# Nanobody edits against a Gemella eL8/eL30/eS12/Gadd45 domain protein

The target is the ribosomal protein eL8/eL30/eS12/Gadd45 domain-containing protein from Gemella.

Target sequence: MIKAYNLLGLMQRAGKLITGEDLITKNLKNNKIKLLVIAEDCGMNTKKKLTDKANFYNVQCIEFSTIENISIAIGRDNRVAVGITDDGFIKKFKQLLEEGGKQ

Starting nanobody, numbered sequentially rather than by an antibody scheme: QVQLVESGGGMVQPGGSLRLSCAASGFTFVLFSMSWVRRAPGKGPEWVSYISSFSYASLYADSVKGRFTISRDNAKNTLYLQMNSLKPEDTALYYCARAFMGEDNLDYWGQGTQVTVSS

Computed backbone of the complex, before any changes:
Amino acid sequence: MIKAYNLLGLMQRAGKLITGEDLITKNLKNNKIKLLVIAEDCGMNTKKKLTDKANFYNVQCIEFSTIENISIAIGRDNRVAVGITDDGFIKKFKQLLEEGGKQ
Amino acid sequence: QVQLVESGGGMVQPGGSLRLSCAASGFTFVLFSMSWVRRAPGKGPEWVSYISSFSYASLYADSVKGRFTISRDNAKNTLYLQMNSLKPEDTALYYCARAFMGEDNLDYWGQGTQVTVSS
């Protein structure tokens, strides 16, 4: 799990993360977001709204971690979701999650 | 090919306990949230419980809160439902279901395991 958080931080520094509801919506519409990651403890209404938007634009959505841990990893406050724009980072991120789940 | 196989059902007296299991294969289990859904005789499906990918969040229908506990073992690709203080009203066919893009969209279902609570 530490490696997954470090990768999120790297993605943010590389300019490959989109955060904030308005920016996420915009970049789902323009197909820049290739994976939407939602905090597992996100409120159910917000989770449904984001999931429905991702589904409408045919963007994969997964759950990961908590609002607090994601926010700390990317150096922000109260971030319920992040959009990843780079396929290479997405592939590595999914690998890290799968490896972490096997422990 | 997604497969969800439930087990652990059976007949039990009121007040008893059962533990349901669901073996998952054909997909990366840890990337998905999971739910239990039940269908009582003559009724439509009723959502029972939900657990997020790494178990940071879980939810329960009001009718089972305090009696049922959902859990998962990502290393074994297995979902569980511990059912305590069972009532006749809990009699149903219990399904394991994979969430699609959130807990409201359940895209793959198992065949179900029967739980019968009677004297």

All structures and binding outcomes here are computed predictions, not measurements.

## Glu103Pro

What happens when proline replaces a glutamate in the binder's CDR3?

Prediction: The new design outperforms the start in silico and becomes the working design. Glu103 rests against target Met44, which proline only grazes. Binder Leu59 also leaves Met44, while Leu31 gains target Ile62. These contacts do not clearly explain the gain, though proline may stiffen the loop.

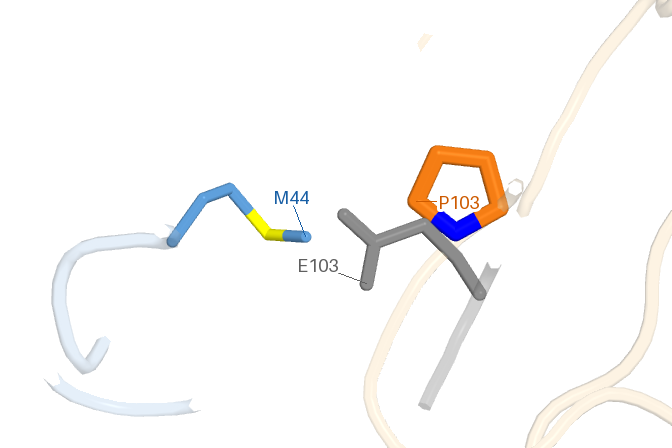
Glu103Pro near target Met44, with the old binder laid onto the new pose, the old side chain gray, the new one orange and the target's residues blue. In every panel, a dashed line is a polar contact in that particular model; the discussion ignores those that don't recur across predictions.

## Ala57Gly

Does the methyl group of this CDR2 alanine matter?

Prediction: Computed binding falls sharply, so alanine stays. Ala57 only brushes target Glu40, and the glycine design cannot be placed reliably on the target. Contacts offer no explanation, but glycine may make CDR2 too flexible.

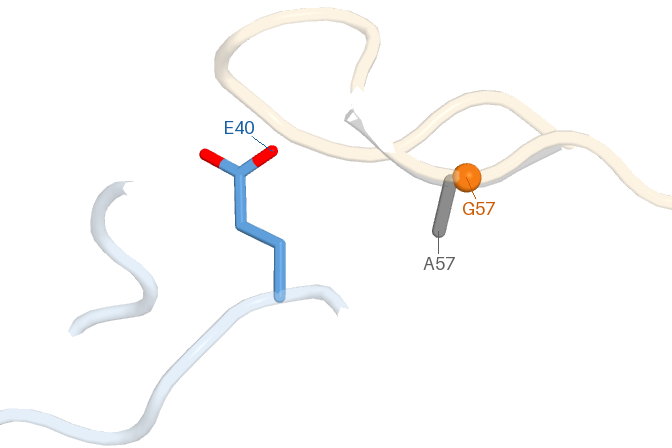
Ala57Gly beside target Glu40.

## Phe100Tyr

What does adding a hydroxyl to this CDR3 ring do?

Prediction: Predicted affinity is much higher, and Tyr100 joins the working design. Phenylalanine lies against target Thr51, whereas tyrosine meets Cys61, in a target strand, and hydrogen-bonds to its backbone. That bond probably outweighs the loss of binder Leu31's contact with target Ile62 and binder Ser53's backbone bond to target Glu63.

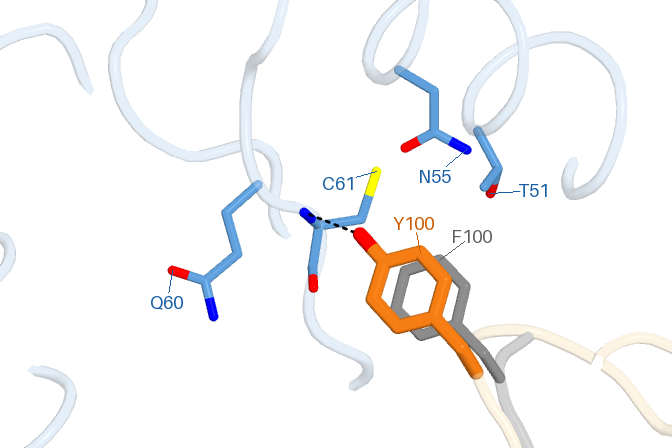
Phe100Tyr with target Thr51, Asn55, Gln60 and Cys61.

## Ser33Gly

How does the design fare without this CDR1 side chain?

Prediction: It is superior by the score, and Gly33 is carried forward. Both residues only skim target Glu63, while binder Leu31 shifts from target Leu97 to Ile62. The benefit may be indirect, with glycine letting the loop settle differently.

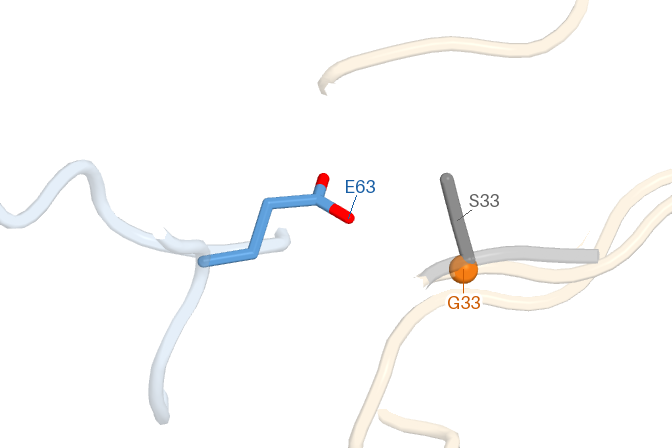
Ser33Gly next to target Glu63.

## Tyr50Ala

Can alanine stand in for this CDR2 tyrosine?

Prediction: The edit is predicted to be strongly deleterious and is dropped. Tyr50 hydrogen-bonds to Glu63 on a target strand, while alanine makes no lasting contact. It likely lacks both the reach and the donor group that this carboxylate needs.

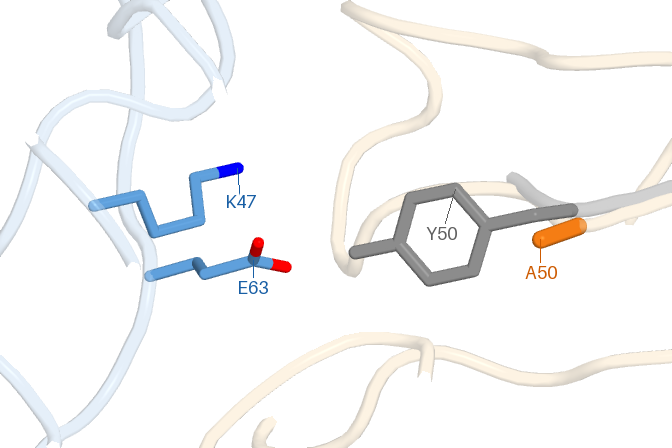
Tyr50Ala with target Lys47 and Glu63.

## Tyr100Glu

What if an acid takes the place of the CDR3 tyrosine?

Prediction: Computed binding goes far down, and Tyr100 remains. Glutamate gives up the packing and backbone bond at target Cys61 and finds no stable partner, although binder Leu31 picks up target Leu97. A carboxylate offers neither a ring nor a hydrogen-bond donor, which may explain the loss.

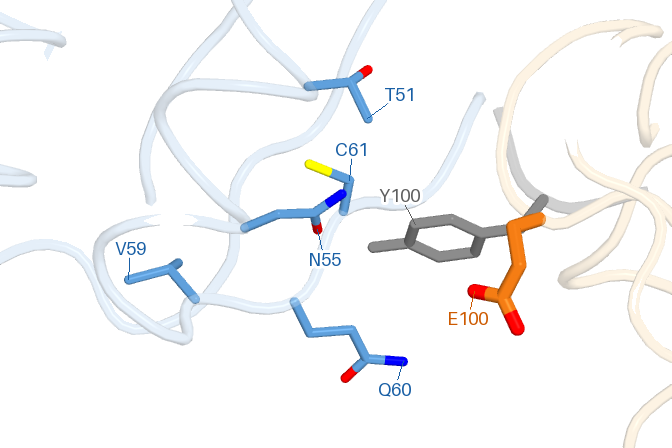
Tyr100Glu among target Thr51, Asn55 and Cys61.

## Met101Val

How does a shorter, branched hydrophobic residue compare at this CDR3 position?

Prediction: Valine underperforms methionine in silico and is not kept. Met101 spans target Ile38, Thr51, Cys61, Ile62 and Glu63, bridging strands and a helix. Valine holds the stretch from Cys61 to Glu63 and adds Lys47, but loses Ile38 and Thr51, suggesting that reach matters as well as hydrophobicity.

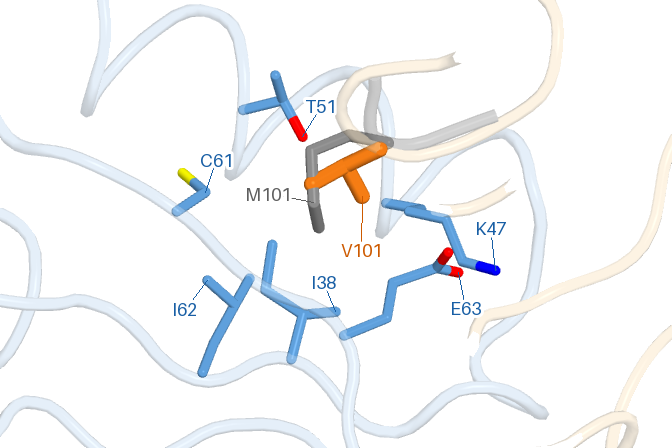
Met101Val with target Ile38, Lys47, Thr51 and Cys61 to Glu63.

## Gly33Ala

What is the effect of a single methyl group at this CDR1 position?

Prediction: Predicted affinity is much lower, so the working design keeps glycine. Either residue makes only glancing contact with target Glu63, though with alanine binder Val30 loses target Leu97. Since serine also trails glycine, the position may have little room or need a backbone shape that glycine adopts more easily.

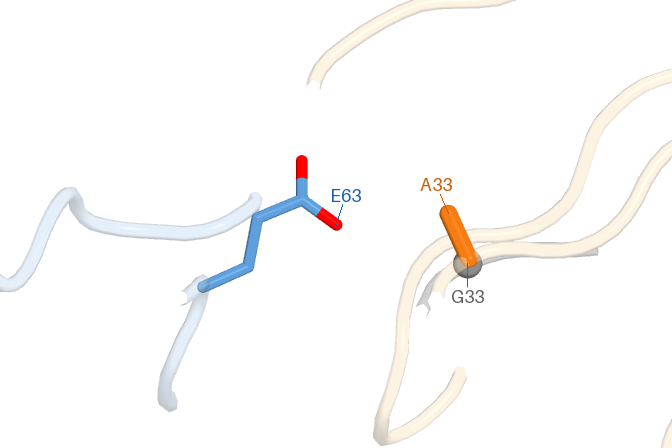
Gly33Ala beside target Glu63.

## Tyr100Asn

Can a small, neutral polar residue do the CDR3 tyrosine's job?

Prediction: This design is inferior by the score and is set aside. Asparagine loses the packing and backbone bond at target Cys61 and forms no persistent contact. It can donate hydrogen bonds but is probably too short. Together with phenylalanine and glutamate, it suggests that both ring and hydroxyl count.

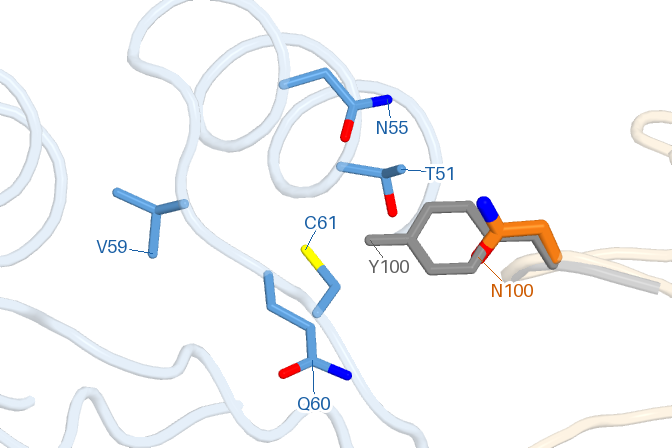
Tyr100Asn among target Thr51, Asn55 and Cys61.

## Tyr56Thr

What follows when this CDR2 residue loses its ring but still carries a hydroxyl?

Prediction: The design underperforms by a wide margin in silico, and Tyr56 stays. Tyrosine covers target loop residues Glu40, Ser65 and Thr66. Threonine keeps the backbone bond to Glu40 and adds a side-chain bond, but loses Ser65. Binder Ser55 also loses its backbone bond to Glu40, and Pro103 its packing against target Met44. The new bond apparently cannot replace the broad ring.

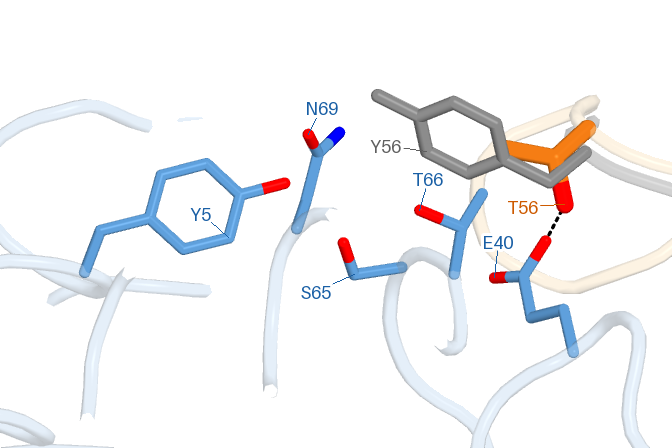
Tyr56Thr with target Glu40, Ser65 and Thr66.

## Met101Gly

How does CDR3 respond to removal of its methionine side chain?

Prediction: Computed binding drops steeply, so methionine is retained. Its packing across target Ile38, Thr51 and Cys61 to Glu63 gives way to faint contact with Lys47, Lys48 and Thr51. Binder Tyr100 also moves from target Cys61 to Asn55, so methionine may help position its neighbor.

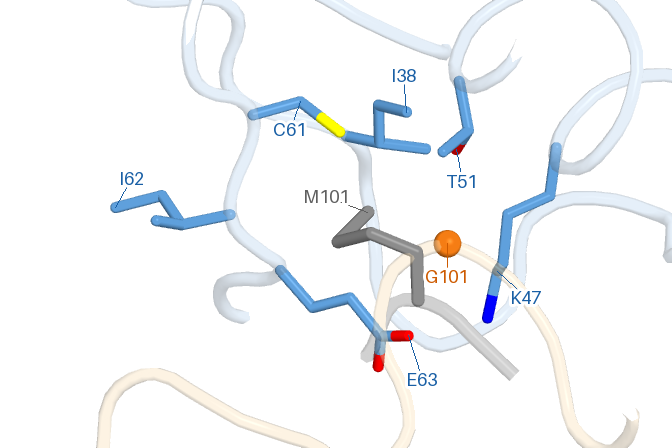
Met101Gly with target Ile38, Lys47, Thr51 and Cys61 to Glu63.

## Ala57Lys

What does a long, positive side chain do at this CDR2 position?

Prediction: The edit is predicted to be about neutral, and the working design keeps Ala57. Lysine lies against target Glu40, which alanine hardly reaches, but it also approaches target Lys47. Added contact and charge repulsion may cancel.

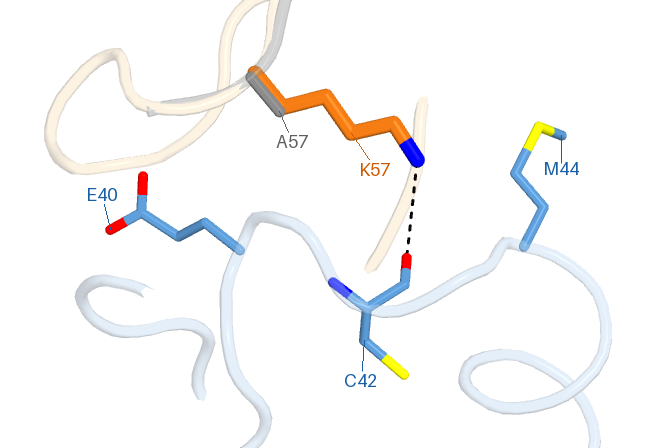
Ala57Lys near target Glu40, Cys42 and Met44.

## Ser53Met

What if this small CDR2 serine grows into methionine?

Prediction: The result is far inferior by the score, and serine stays. Methionine presses against target Glu40 and Glu63, which serine only grazes. However, binder Phe54 loses target Leu97, and binder Val30 and Leu31 change partners. Nonpolar bulk beside these acids may displace the surrounding loops.

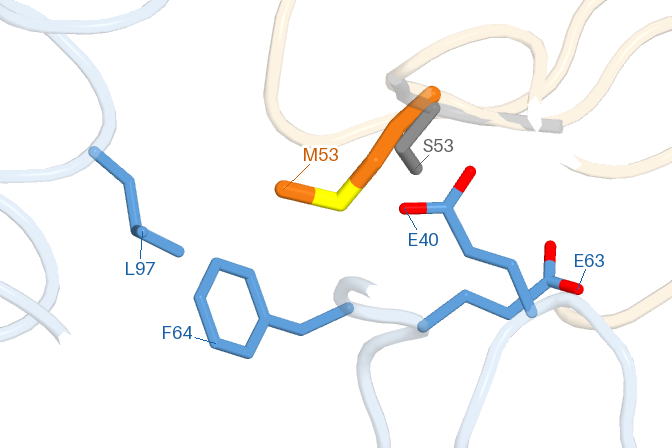
Ser53Met with target Glu40, Glu63, Phe64 and Leu97.

## Gly102Tyr

How does a large aromatic residue fare in place of this CDR3 glycine?

Prediction: Computed binding goes up, and Tyr102 enters the working design. Glycine has no lasting contact, whereas tyrosine lies along Lys48 and Thr51 of a target helix and hydrogen-bonds to Asp52. Binder Ser53 and Asn77 gain bonds to target Glu63 and Lys102, respectively, and Tyr100 gains target Thr51. Covering more of the helix plausibly supplies the benefit.

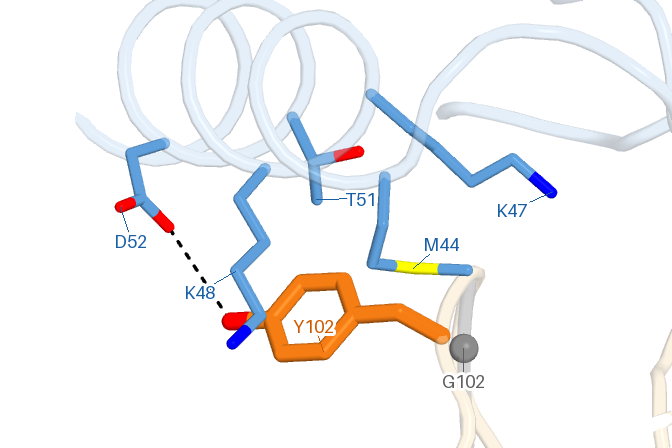
Gly102Tyr with target Lys48, Thr51 and Asp52.

## Phe54Tyr

What does adding a hydroxyl to this CDR2 ring do?

Prediction: Predicted affinity is lower, so Phe54 remains. Phenylalanine nestles among target Met1, Glu40, Phe64 and Leu97. Tyrosine keeps Met1 and Glu40, including the backbone bond to Glu40, but loses Phe64 and Leu97. A hydroxyl probably suits this largely nonpolar patch poorly.

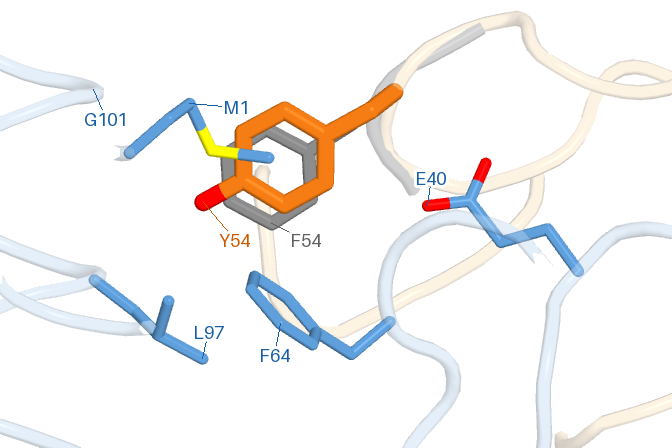
Phe54Tyr among target Met1, Glu40, Phe64 and Leu97.

## Met101Gly

Can the current CDR3 do without its methionine?

Prediction: The edit is again predicted to be deleterious, though less severely, and is dropped. Glycine forfeits methionine's broad packing and its backbone bond to target Lys47, only skimming Lys47, Thr51 and Glu63. This time binder Tyr100 holds on to target Cys61 and Tyr102 adds packing against target Asp52, which may cushion the loss.

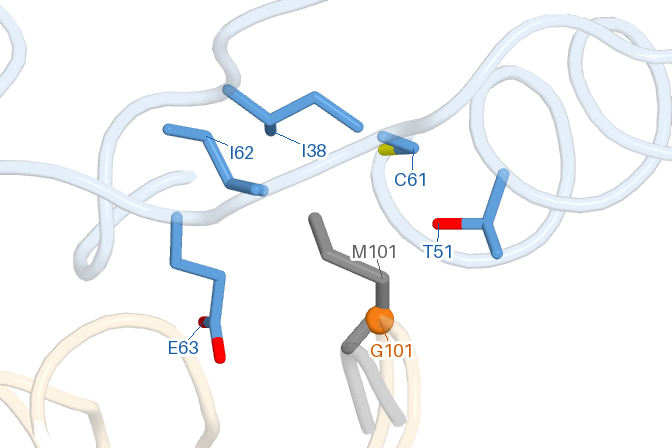
Met101Gly with target Ile38, Thr51 and Cys61 to Glu63.

## Ser52His

How does histidine compare with serine as a hydrogen-bonding residue in CDR2?

Prediction: Histidine greatly underperforms in silico, leaving Ser52 in place. Serine hydrogen-bonds to target Glu40, while histidine still touches Glu40 but bonds to Glu63. Binder Ser53 and Ser55 gain bonds to Glu40, yet Tyr56 loses its packing and backbone bond there, and Ser53 its backbone bond to Glu63. The larger ring seems to disturb a close fit.

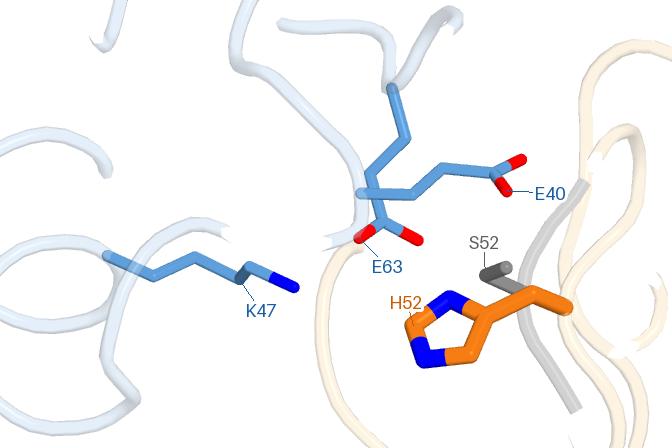
Ser52His with target Glu40, Lys47 and Glu63.

## Pro103Ile

What happens when isoleucine replaces the CDR3 proline?

Prediction: Computed binding goes down, and proline stays. In the working design Pro103 sits against target Met44, which isoleucine scarcely reaches. Proline thus surpasses both a charged and a hydrophobic residue, perhaps because its constrained backbone suits the loop.

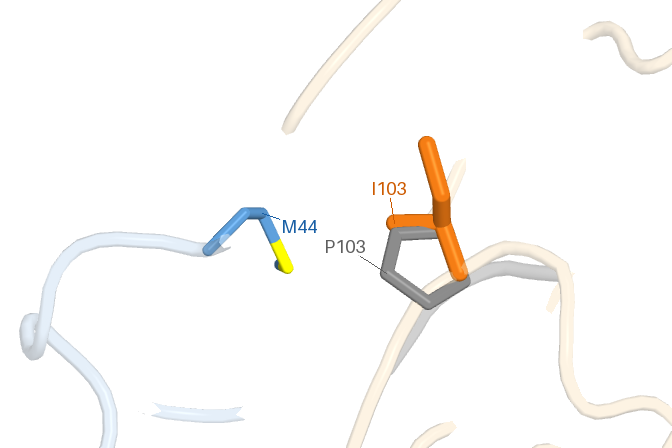
Pro103Ile beside target Met44.

## Met101His

Can a polar ring fill the place of the CDR3 methionine?

Prediction: Predicted affinity is far lower, so Met101 is kept. Histidine retains target Thr51 and Cys61 but loses Ile38, Ile62, Glu63 and the backbone bond to Lys47. Binder Tyr100 also loses its bond to target Cys61. Like valine and glycine, histidine probably cannot match methionine's long, flexible, nonpolar chain.

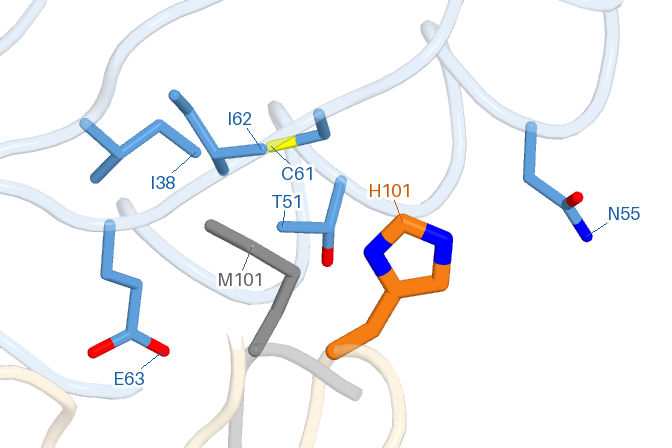
Met101His with target Ile38, Thr51, Asn55 and Cys61 to Glu63.

## The final design and what the target wants

The best design overall carries Ser33Gly, Phe100Tyr, Gly102Tyr and Glu103Pro. It far outperforms the start in silico, and its interface is predicted with confidence.

Final sequence: QVQLVESGGGMVQPGGSLRLSCAASGFTFVLFGMSWVRRAPGKGPEWVSYISSFSYASLYADSVKGRFTISRDNAKNTLYLQMNSLKPEDTALYYCARAYMYPDNLDYWGQGTQVTVSS

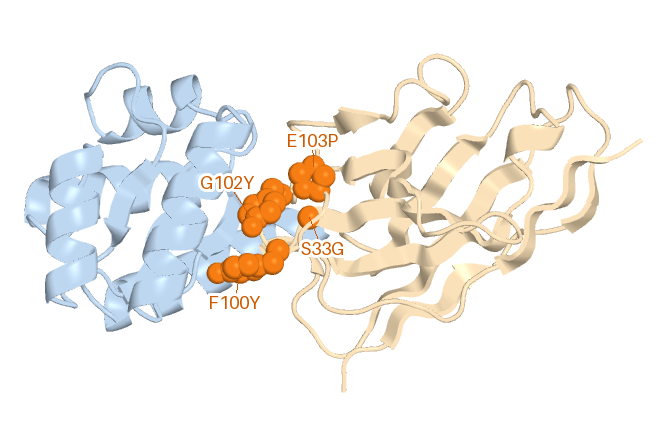
The final complex, with the target pale blue, the binder pale orange and the side chains that differ from the start as orange spheres.

In CDR3, the predictions favor tyrosine at 100 to reach the backbone of target Cys61, and methionine at 101 to bridge the target's strands and helix. They also favor tyrosine at 102 against target Lys48, Thr51 and Asp52, and proline at 103 beside target Met44.

In CDR2, they favor hydrogen-bond donors of suitable length for the target's acids: Tyr50 for Glu63 and Ser52 for Glu40. Binder Phe54 suits the nonpolar patch at target Phe64 and Leu97, while Tyr56 spreads over target Glu40, Ser65 and Thr66. In CDR1, glycine is preferred at 33.

The predictions argue against bulk at binder positions 52 and 53, a hydroxyl on the ring at 54, glycine at 57, smaller replacements for the tyrosines at 50, 56 and 100, and short or polar substitutes for Met101. A new contact is best judged alongside what the neighboring residues lose.